Researcher: The binder covers a surface of a DUF2283 domain-containing protein made up of strands, neighbouring loops and a short stretch of helix.

The target sequence is: MEKKSFKVSYDSDEDIISLHSEGAKSKFSFDLELPKGDVVIDYGFDGSVVGLEFFNASNYFPFLKKVKNSTKLNGRFSVQYGRNWAQISFTISAPGIPNQVNNSIISPYNKRMILSH

The starting minibinder, 81 residues long, is: EIKISEEVLEEIKEYIELLKEIIKDYPEIIGDGSSVVKVDYDFDFEQTDDGVQASLDVFYIFRNGTTVRIKIYFNFPFKKQ

A model of the two together, with the target as the first chain:
Amino acid sequence: MEKKSFKVSYDSDEDIISLHSEGAKSKFSFDLELPKGDVVIDYGFDGSVVGLEFFNASNYFPFLKKVKNSTKLNGRFSVQYGRNWAQISFTISAPGIPNQVNNSIISPYNKRMILSH
Amino acid sequence: EIKISEEVLEEIKEYIELLKEIIKDYPEIIGDGSSVVKVDYDFDFEQTDDGVQASLDVFYIFRNGTTVRIKIYFNFPFKKQ
Repeated sequence: MEKKSFKVSYDSDEDIISLHSEGAKSKFSFDLELPKGDVVIDYGFDGSVVGLEFFNASNYFPFLKKVKNSTKLNGRFSVQYGRNWAQISFTISAPGIPNQVNNSIISPYNKRMILSH
Repeated sequence: EIKISEEVLEEIKEYIELLKEIIKDYPEIIGDGSSVVKVDYDFDFEQTDDGVQASLDVFYIFRNGTTVRIKIYFNFPFKKQ
């Protein structure tokens, strides 16, 4: 199980939510155009997920429709690695709003993409 | 101005072929039961101070008319002694 400190920010005007590991650099990223909205996944040099960005975020986290301005948000995720994919399961919560177990997404991924050059 | 060496270009080509292999099954995972009828690839890269920044843009068209686009951004740092 992967554990990292993430900063969560939500832009309610654009409906974009970001989870970013402070100080981490990515080796490669996927920008997936999915039916619910685009998702950007940043993978670090050790193969861990270091960033997630959801466009049309309220499609993934419906409770965000009730969130205006800079409400403090908390987020966590876990990653399950398969042969040529990673399943990312994630939860976003805010004080005073019921916590919802949200979606998972499937990203292309293989450890060979991290090979050192 | 730094020019990309043939060695770095070959590494990039190998990495692109690896990416194509890794993503080949992804449309079946997300395709909602429809099959892919067309795949388009677009590759771009730019030299930086520390290496090469590159992107591979993959566009899938499914039989049911749905489209899916995957953009992969990756970096090839120059090797250090």

How do they meet?

Modeller: The binder's third strand pairs with the target's backbone from S29 to E33, while its first helix lies across the target's I106 to M113 segment. Every structure and effect on binding here comes from computation, not experiment.

Researcher: The first round mutates the binder with R69Y+N75D+K79D. On the strand, R69 has a backbone hydrogen bond and a salt bridge with target E33, and N75 grazes target S26 and K27. K79, in a loop, has no steady partner. Is binding lost?

Modeller: Yes, predicted binding declines, and the starting design remains the current lead. The variant has no reliable placement. Losing the salt bridge may contribute, but the three mutations can't be separated.

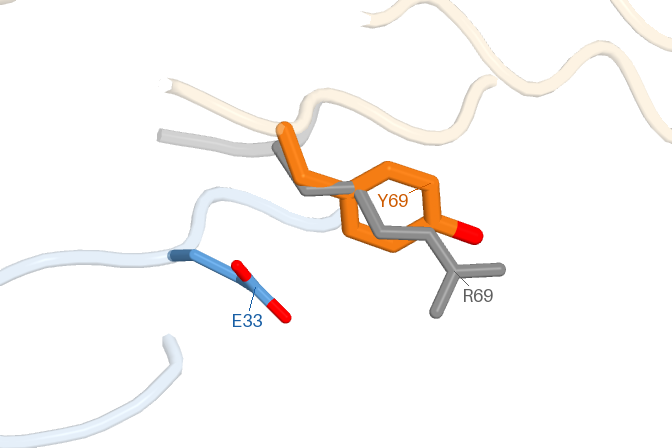
R69Y beside target E33, with the old side chain gray, the new one orange and the target blue. Throughout, dashed lines are the polar contacts of just the one model drawn; some don't hold up in repeat predictions, and the text doesn't count them.

Researcher: Strand residue K71 pairs with the backbone of target D31. What is the net effect of K71M?

Modeller: No net effect is predicted, so it isn't adopted. Methionine makes the same backbone hydrogen bond, suggesting that the main chain matters more here than the lysine's charge.

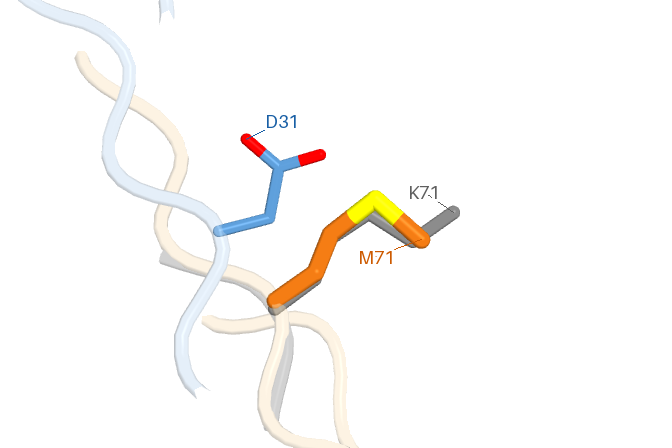
K71M beside target D31.

Researcher: N75 only brushes target S26 and K27, while F76 rests on target H117. Give me a call on N75T+F76Q: keep, cut, or indifferent?

Modeller: Indifferent; modelled binding is flat, and the current lead stands. T75 hydrogen-bonds to target S26 and K27, and Q76 meets target F45. Binder L19 and D25 gain contacts with target F30 and N84, but binder E21 loses its salt bridge to target R112. The gains and losses may cancel.

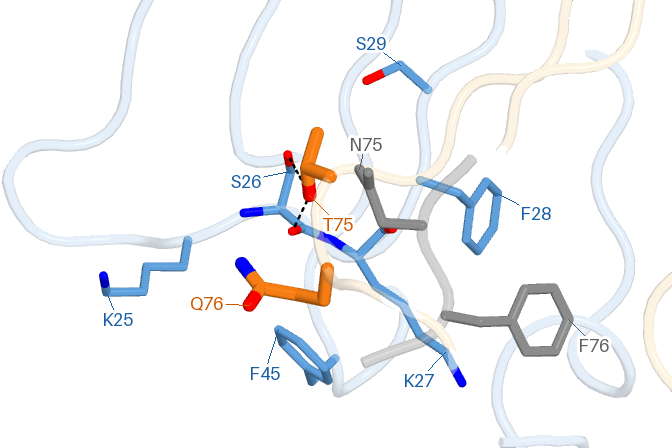
N75T+F76Q near target S26, K27 and F45, with the old binder overlaid on the new pose.

Researcher: In the helix, I22 touches target N84, Y109, N110 and M113, and I23 touches target P108. Strand residue F74 lies on target F28. Is binding lost with I22L+I23F+F74D?

Modeller: Yes, it's predicted to decline, so the set is dropped. No trustworthy pose emerges. A carboxylate facing the target's F28 ring is a plausible cost, though the reshaped helix residues could also interfere.

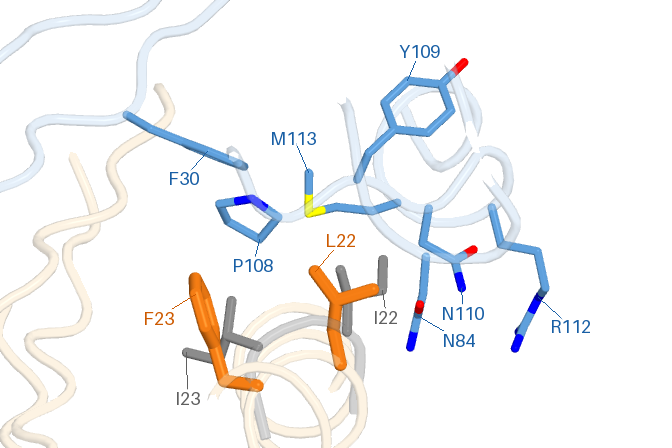
I22L+I23F near target N84, P108, Y109, N110 and M113.

Researcher: Back at K71, with its backbone bond to target D31, what is the net effect of K71P?

Modeller: A large net loss in predicted binding, so lysine stays. The variant can't be placed confidently. Unlike methionine, proline has no backbone NH to donate and fits strands poorly, so it probably disrupts the pairing.

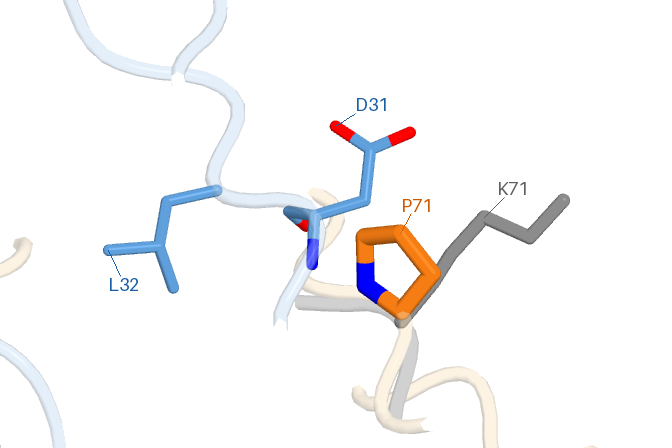
K71P near target D31 and L32, with the variant overlaid on the earlier pose.

Researcher: Helix residue Y15 leans on target M113 and hydrogen-bonds to its backbone. Your call on Y15I: keep, cut, or indifferent?

Modeller: Keep; computed binding improves, making this the current lead. I15 only skims target S116. Binder E11 now touches target H117 while binder F76 leaves it, and binder N75 bonds to the backbone of target S26. The smaller side chain may let its surroundings settle better.

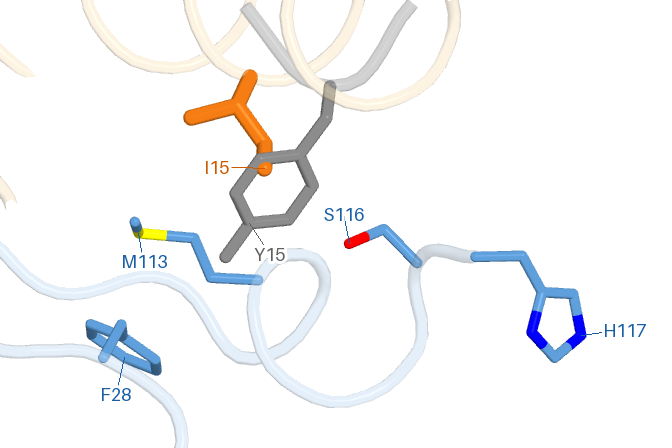
Y15I among target F28, M113, S116 and H117.

Researcher: I22 now sits against target N84, P108, N110 and M113. Is binding lost with I22V?

Modeller: No, it's preserved in the prediction, though the current lead retains isoleucine. Valine holds only the contact with target P108, so a smaller branched hydrophobe appears sufficient.

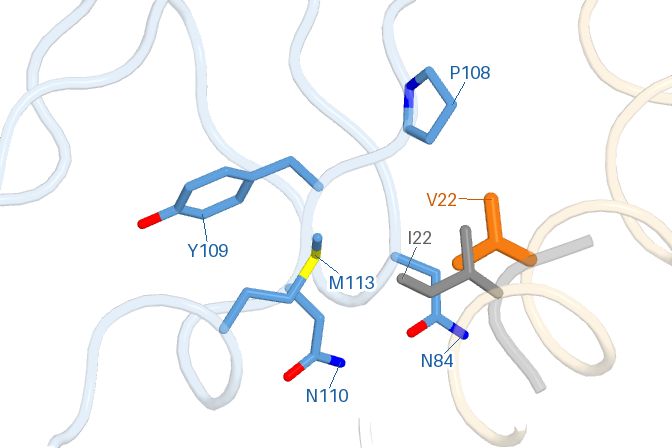
I22V near target N84, P108, N110 and M113.

Researcher: D25, on the helix, lightly touches target R83 and N84. What is the net effect of D25L?

Modeller: A net loss in modelled binding, so aspartate stays. Leucine rests against target N84, while binder E11 loses target H117. This polar patch may prefer an acid, especially with the target's R83 nearby.

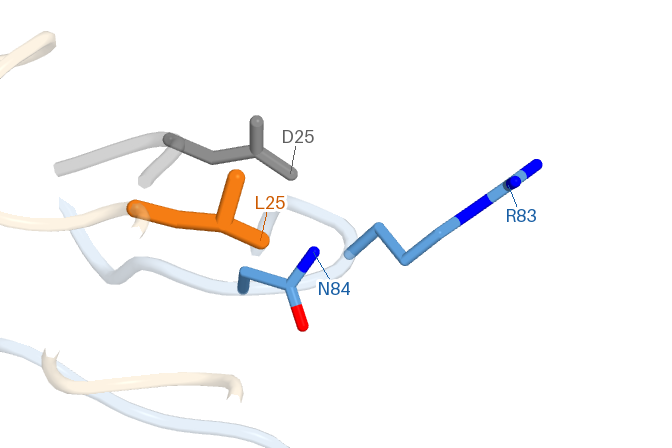
D25L beside target R83 and N84.

Researcher: Helix residue Y26 covers target I106, S107 and P108 and hydrogen-bonds to the I106 backbone. Keep, cut, or indifferent on Y26A?

Modeller: Cut; predicted binding worsens. Alanine makes no lasting contact, probably because a methyl group replaces neither the ring's broad surface nor its hydroxyl.

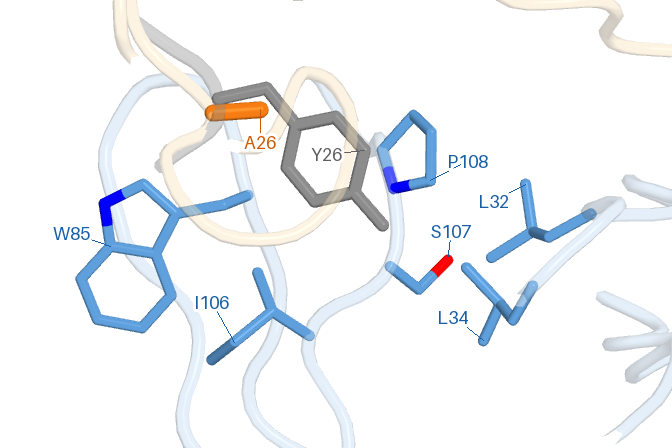
Y26A near target L32, I106, S107 and P108.

Researcher: I22 contacts target N84, P108, N110 and M113, helix residue E28 has no regular partner, and N75 bonds to the backbone of target S26 and K27. Is binding lost with I22K+E28M+N75S?

Modeller: Yes, computed binding declines sharply, and none is retained. The pose is uncertain. Lysine may bury a charge where isoleucine and valine both fit, but the other mutations could share the blame.

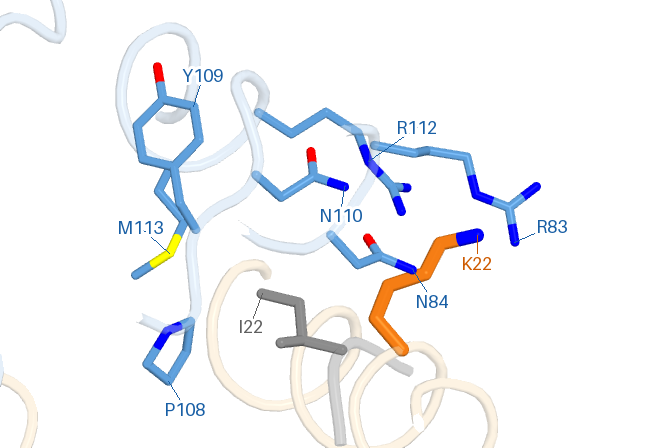
I22K near target N84, P108, N110 and M113, with the variant overlaid on the earlier pose.

Researcher: E11, early in the helix, touches target H117. What is the net effect of E11L?

Modeller: A predicted net loss, so glutamate stays. Leucine finds no steady contact, suggesting that a polar side chain better suits the target's terminal histidine.

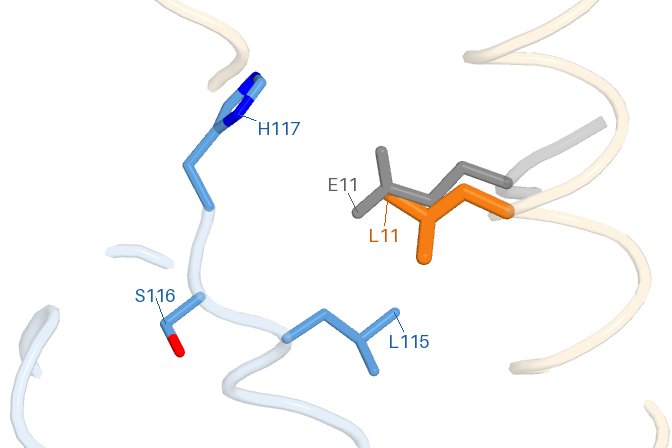
E11L near target L115, S116 and H117.

Researcher: In the current lead, helix residue I23 and loop residue D32 lack stable contacts, while F74 lies on target F28. What's the call on I23M+D32I+F74W?

Modeller: Keep; predicted binding improves greatly, and all three join Y15I in the current lead. M23 reaches target P108, W74 stays on target F28, and I32 has no settled partner. Binder N75 loses its bond to target S26. Methionine's reach and tryptophan's larger ring may improve hydrophobic packing, but neither can be credited individually.

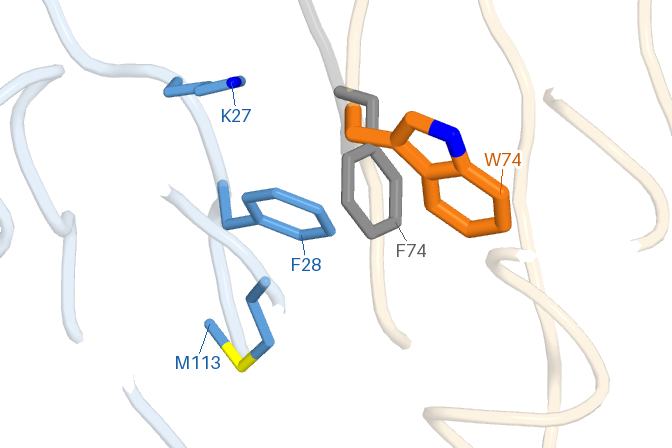
F74W near target K27, F28 and M113.

Researcher: Along the helix, E11 now grazes target S116 and H117, L18 presses on target R112 and M113, and E21 forms a salt bridge with that arginine. Is binding lost with E11D+L18R+E21R?

Modeller: Yes, modelled binding falls steeply, so the set is discarded. There is no dependable structure to inspect, but two new arginines near target R112 could well be repelled.

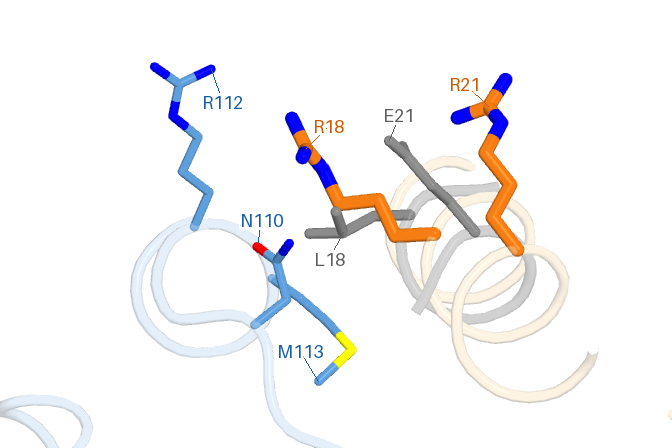
L18R+E21R near target N110, R112 and M113.

Researcher: On the strand, V68 just reaches target E33, and I70 sits on target L32. What is the net effect of V68F+I70V?

Modeller: A net gain in predicted binding, and both enter the current lead. F68 lies against target E33 and L34, while V70 retains target L32. Binder I30 replaces I29 against target I106, binder I22 leaves target N84, and binder E21 loses its salt bridge to target R112. The ring plausibly extends the hydrophobic contact, though its effect isn't isolated from valine's.

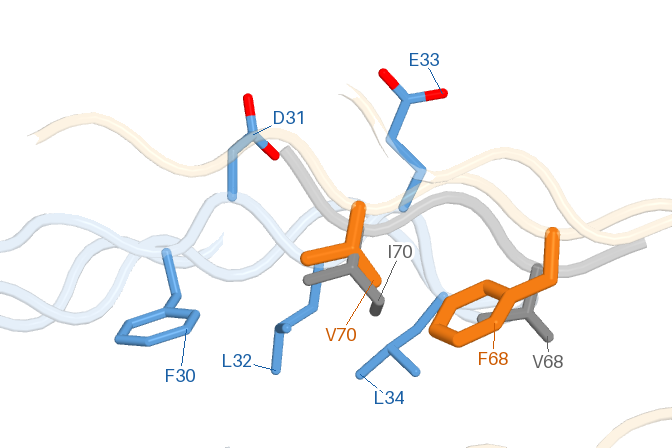
V68F+I70V along target F30 to L34.

Researcher: L18 now nestles against target N110, R112 and M113. Keep, cut, or indifferent on L18E?

Modeller: Cut; computed binding worsens greatly. E18 forms a salt bridge with target R112 and still touches target M113. In this setting, the bridge may not repay the cost of losing leucine and partly burying a charge.

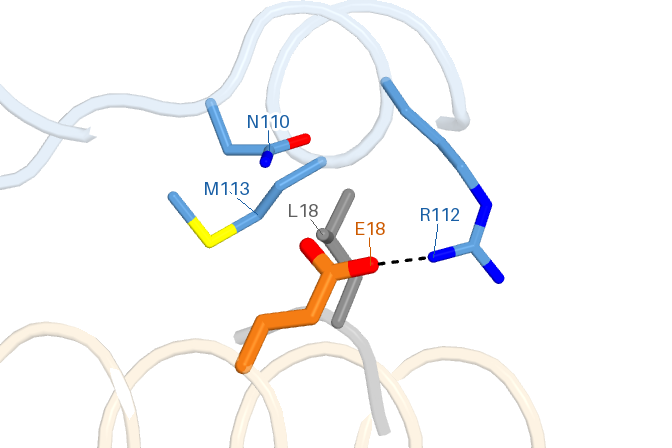
L18E beside target N110, R112 and M113.

Researcher: Helix residue L19 touches target F30 and M113, R69 pairs with target E33, and N75 bonds to the backbone of target S26 and K27. Is binding lost with L19V+R69N+N75K?

Modeller: Yes, a large decline is predicted, so the current lead stands. Only glancing contacts remain: V19 with target M113, N69 with target E33, and K75 with target K27 and F28. Binder I15 also loses target F28. Both ends of the strand pairing seem to loosen along with the helix, with no single culprit identifiable.

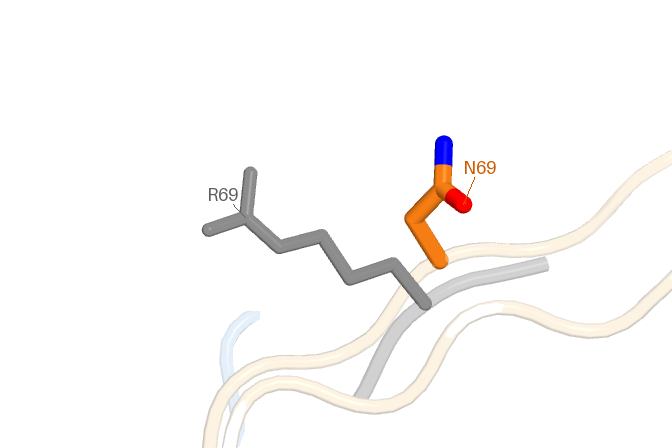
R69N, with the old binder overlaid on the new pose.

Researcher: L18 rests on target N110, R112 and M113, while P27, in the same helix, has no consistent contact. What is the net effect of L18E+P27A?

Modeller: No net effect is predicted, and neither is adopted. Here E18 touches target M113 and hydrogen-bonds to target H117, which binder E11 and I15 also engage. Binder D25 bonds to target N84, while binder I22 leaves target P108. Since L18E alone fares so poorly, P27A appears to compensate, perhaps because removing proline lets the helix sit differently.

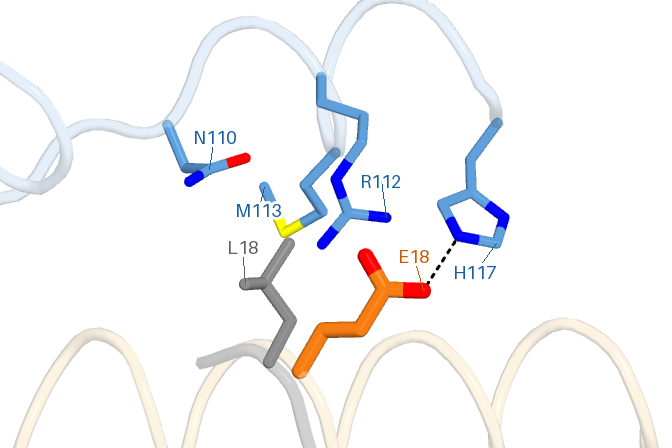
L18E near target N110, R112, M113 and H117.

Researcher: In the current lead, I22 contacts target P108, N110 and M113. Give me a call on I22V in this background.

Modeller: Indifferent; expected binding is flat, so isoleucine stays. Valine retains target P108 and N110, again suggesting that the extra carbon adds little.

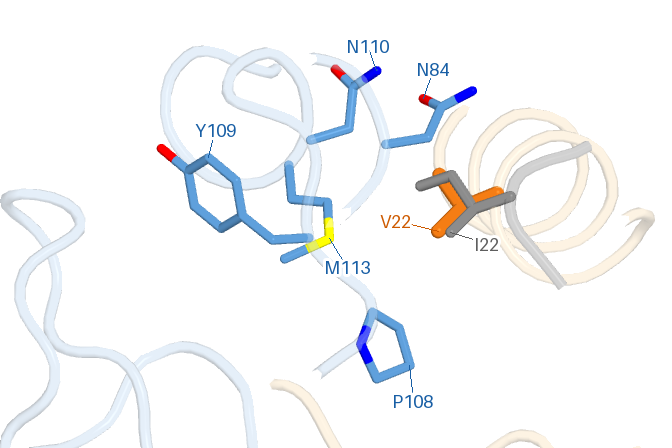
I22V among target P108, Y109, N110 and M113.

Researcher: Which design comes out best overall?

Modeller: The one carrying Y15I+I23M+D32I+V68F+I70V+F74W. It is predicted to bind far better than the starting design, with a confidently modelled interface.

Its sequence is: EIKISEEVLEEIKEIIELLKEIMKDYPEIIGIGSSVVKVDYDFDFEQTDDGVQASLDVFYIFRNGTTFRVKIYWNFPFKKQ

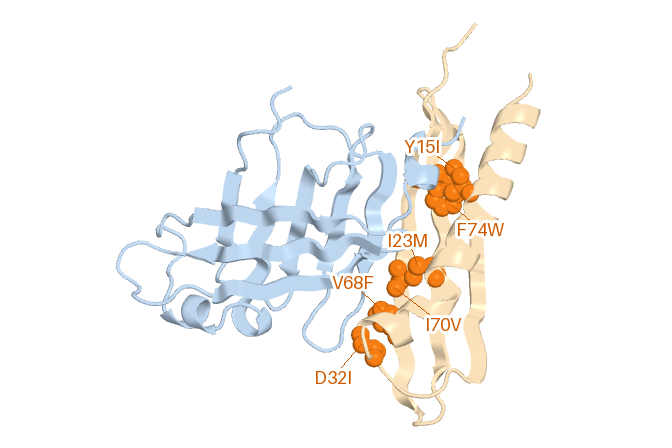
The whole final complex, with the target pale blue, the binder pale orange and side chains that differ from the start as orange spheres.

Researcher: So what does this target want from a binder?

Modeller: The predictions favor a paired strand backed by hydrophobic side chains. Binder R69, K71, Y73 and N75 make backbone bonds to target E33, D31, S29 and K27, respectively. Alternating with them, binder F68, V70, I72 and W74 cover target L34, L32, F30 and F28. Large aromatics seem to suit both ends of that row, although each arrives with other mutations.

On the helix, they favor isoleucine over tyrosine at 15, and nonpolar residues at 18, 19, 22 and 23 around target M113 and P108, with either isoleucine or valine at 22. Binder Y26 supplies both a ring and a hydrogen bond at target I106. At the polar margins, binder E11 and D25 each fare better than leucine.

They argue against proline in the paired strand and against trimming Y26 to alanine. Glutamate at binder position 18 is costly alone, though tolerated alongside P27A. More tentatively, since the evidence comes from combined mutations, they disfavor charges at binder positions 22 and 74 and added positive charge facing target R112.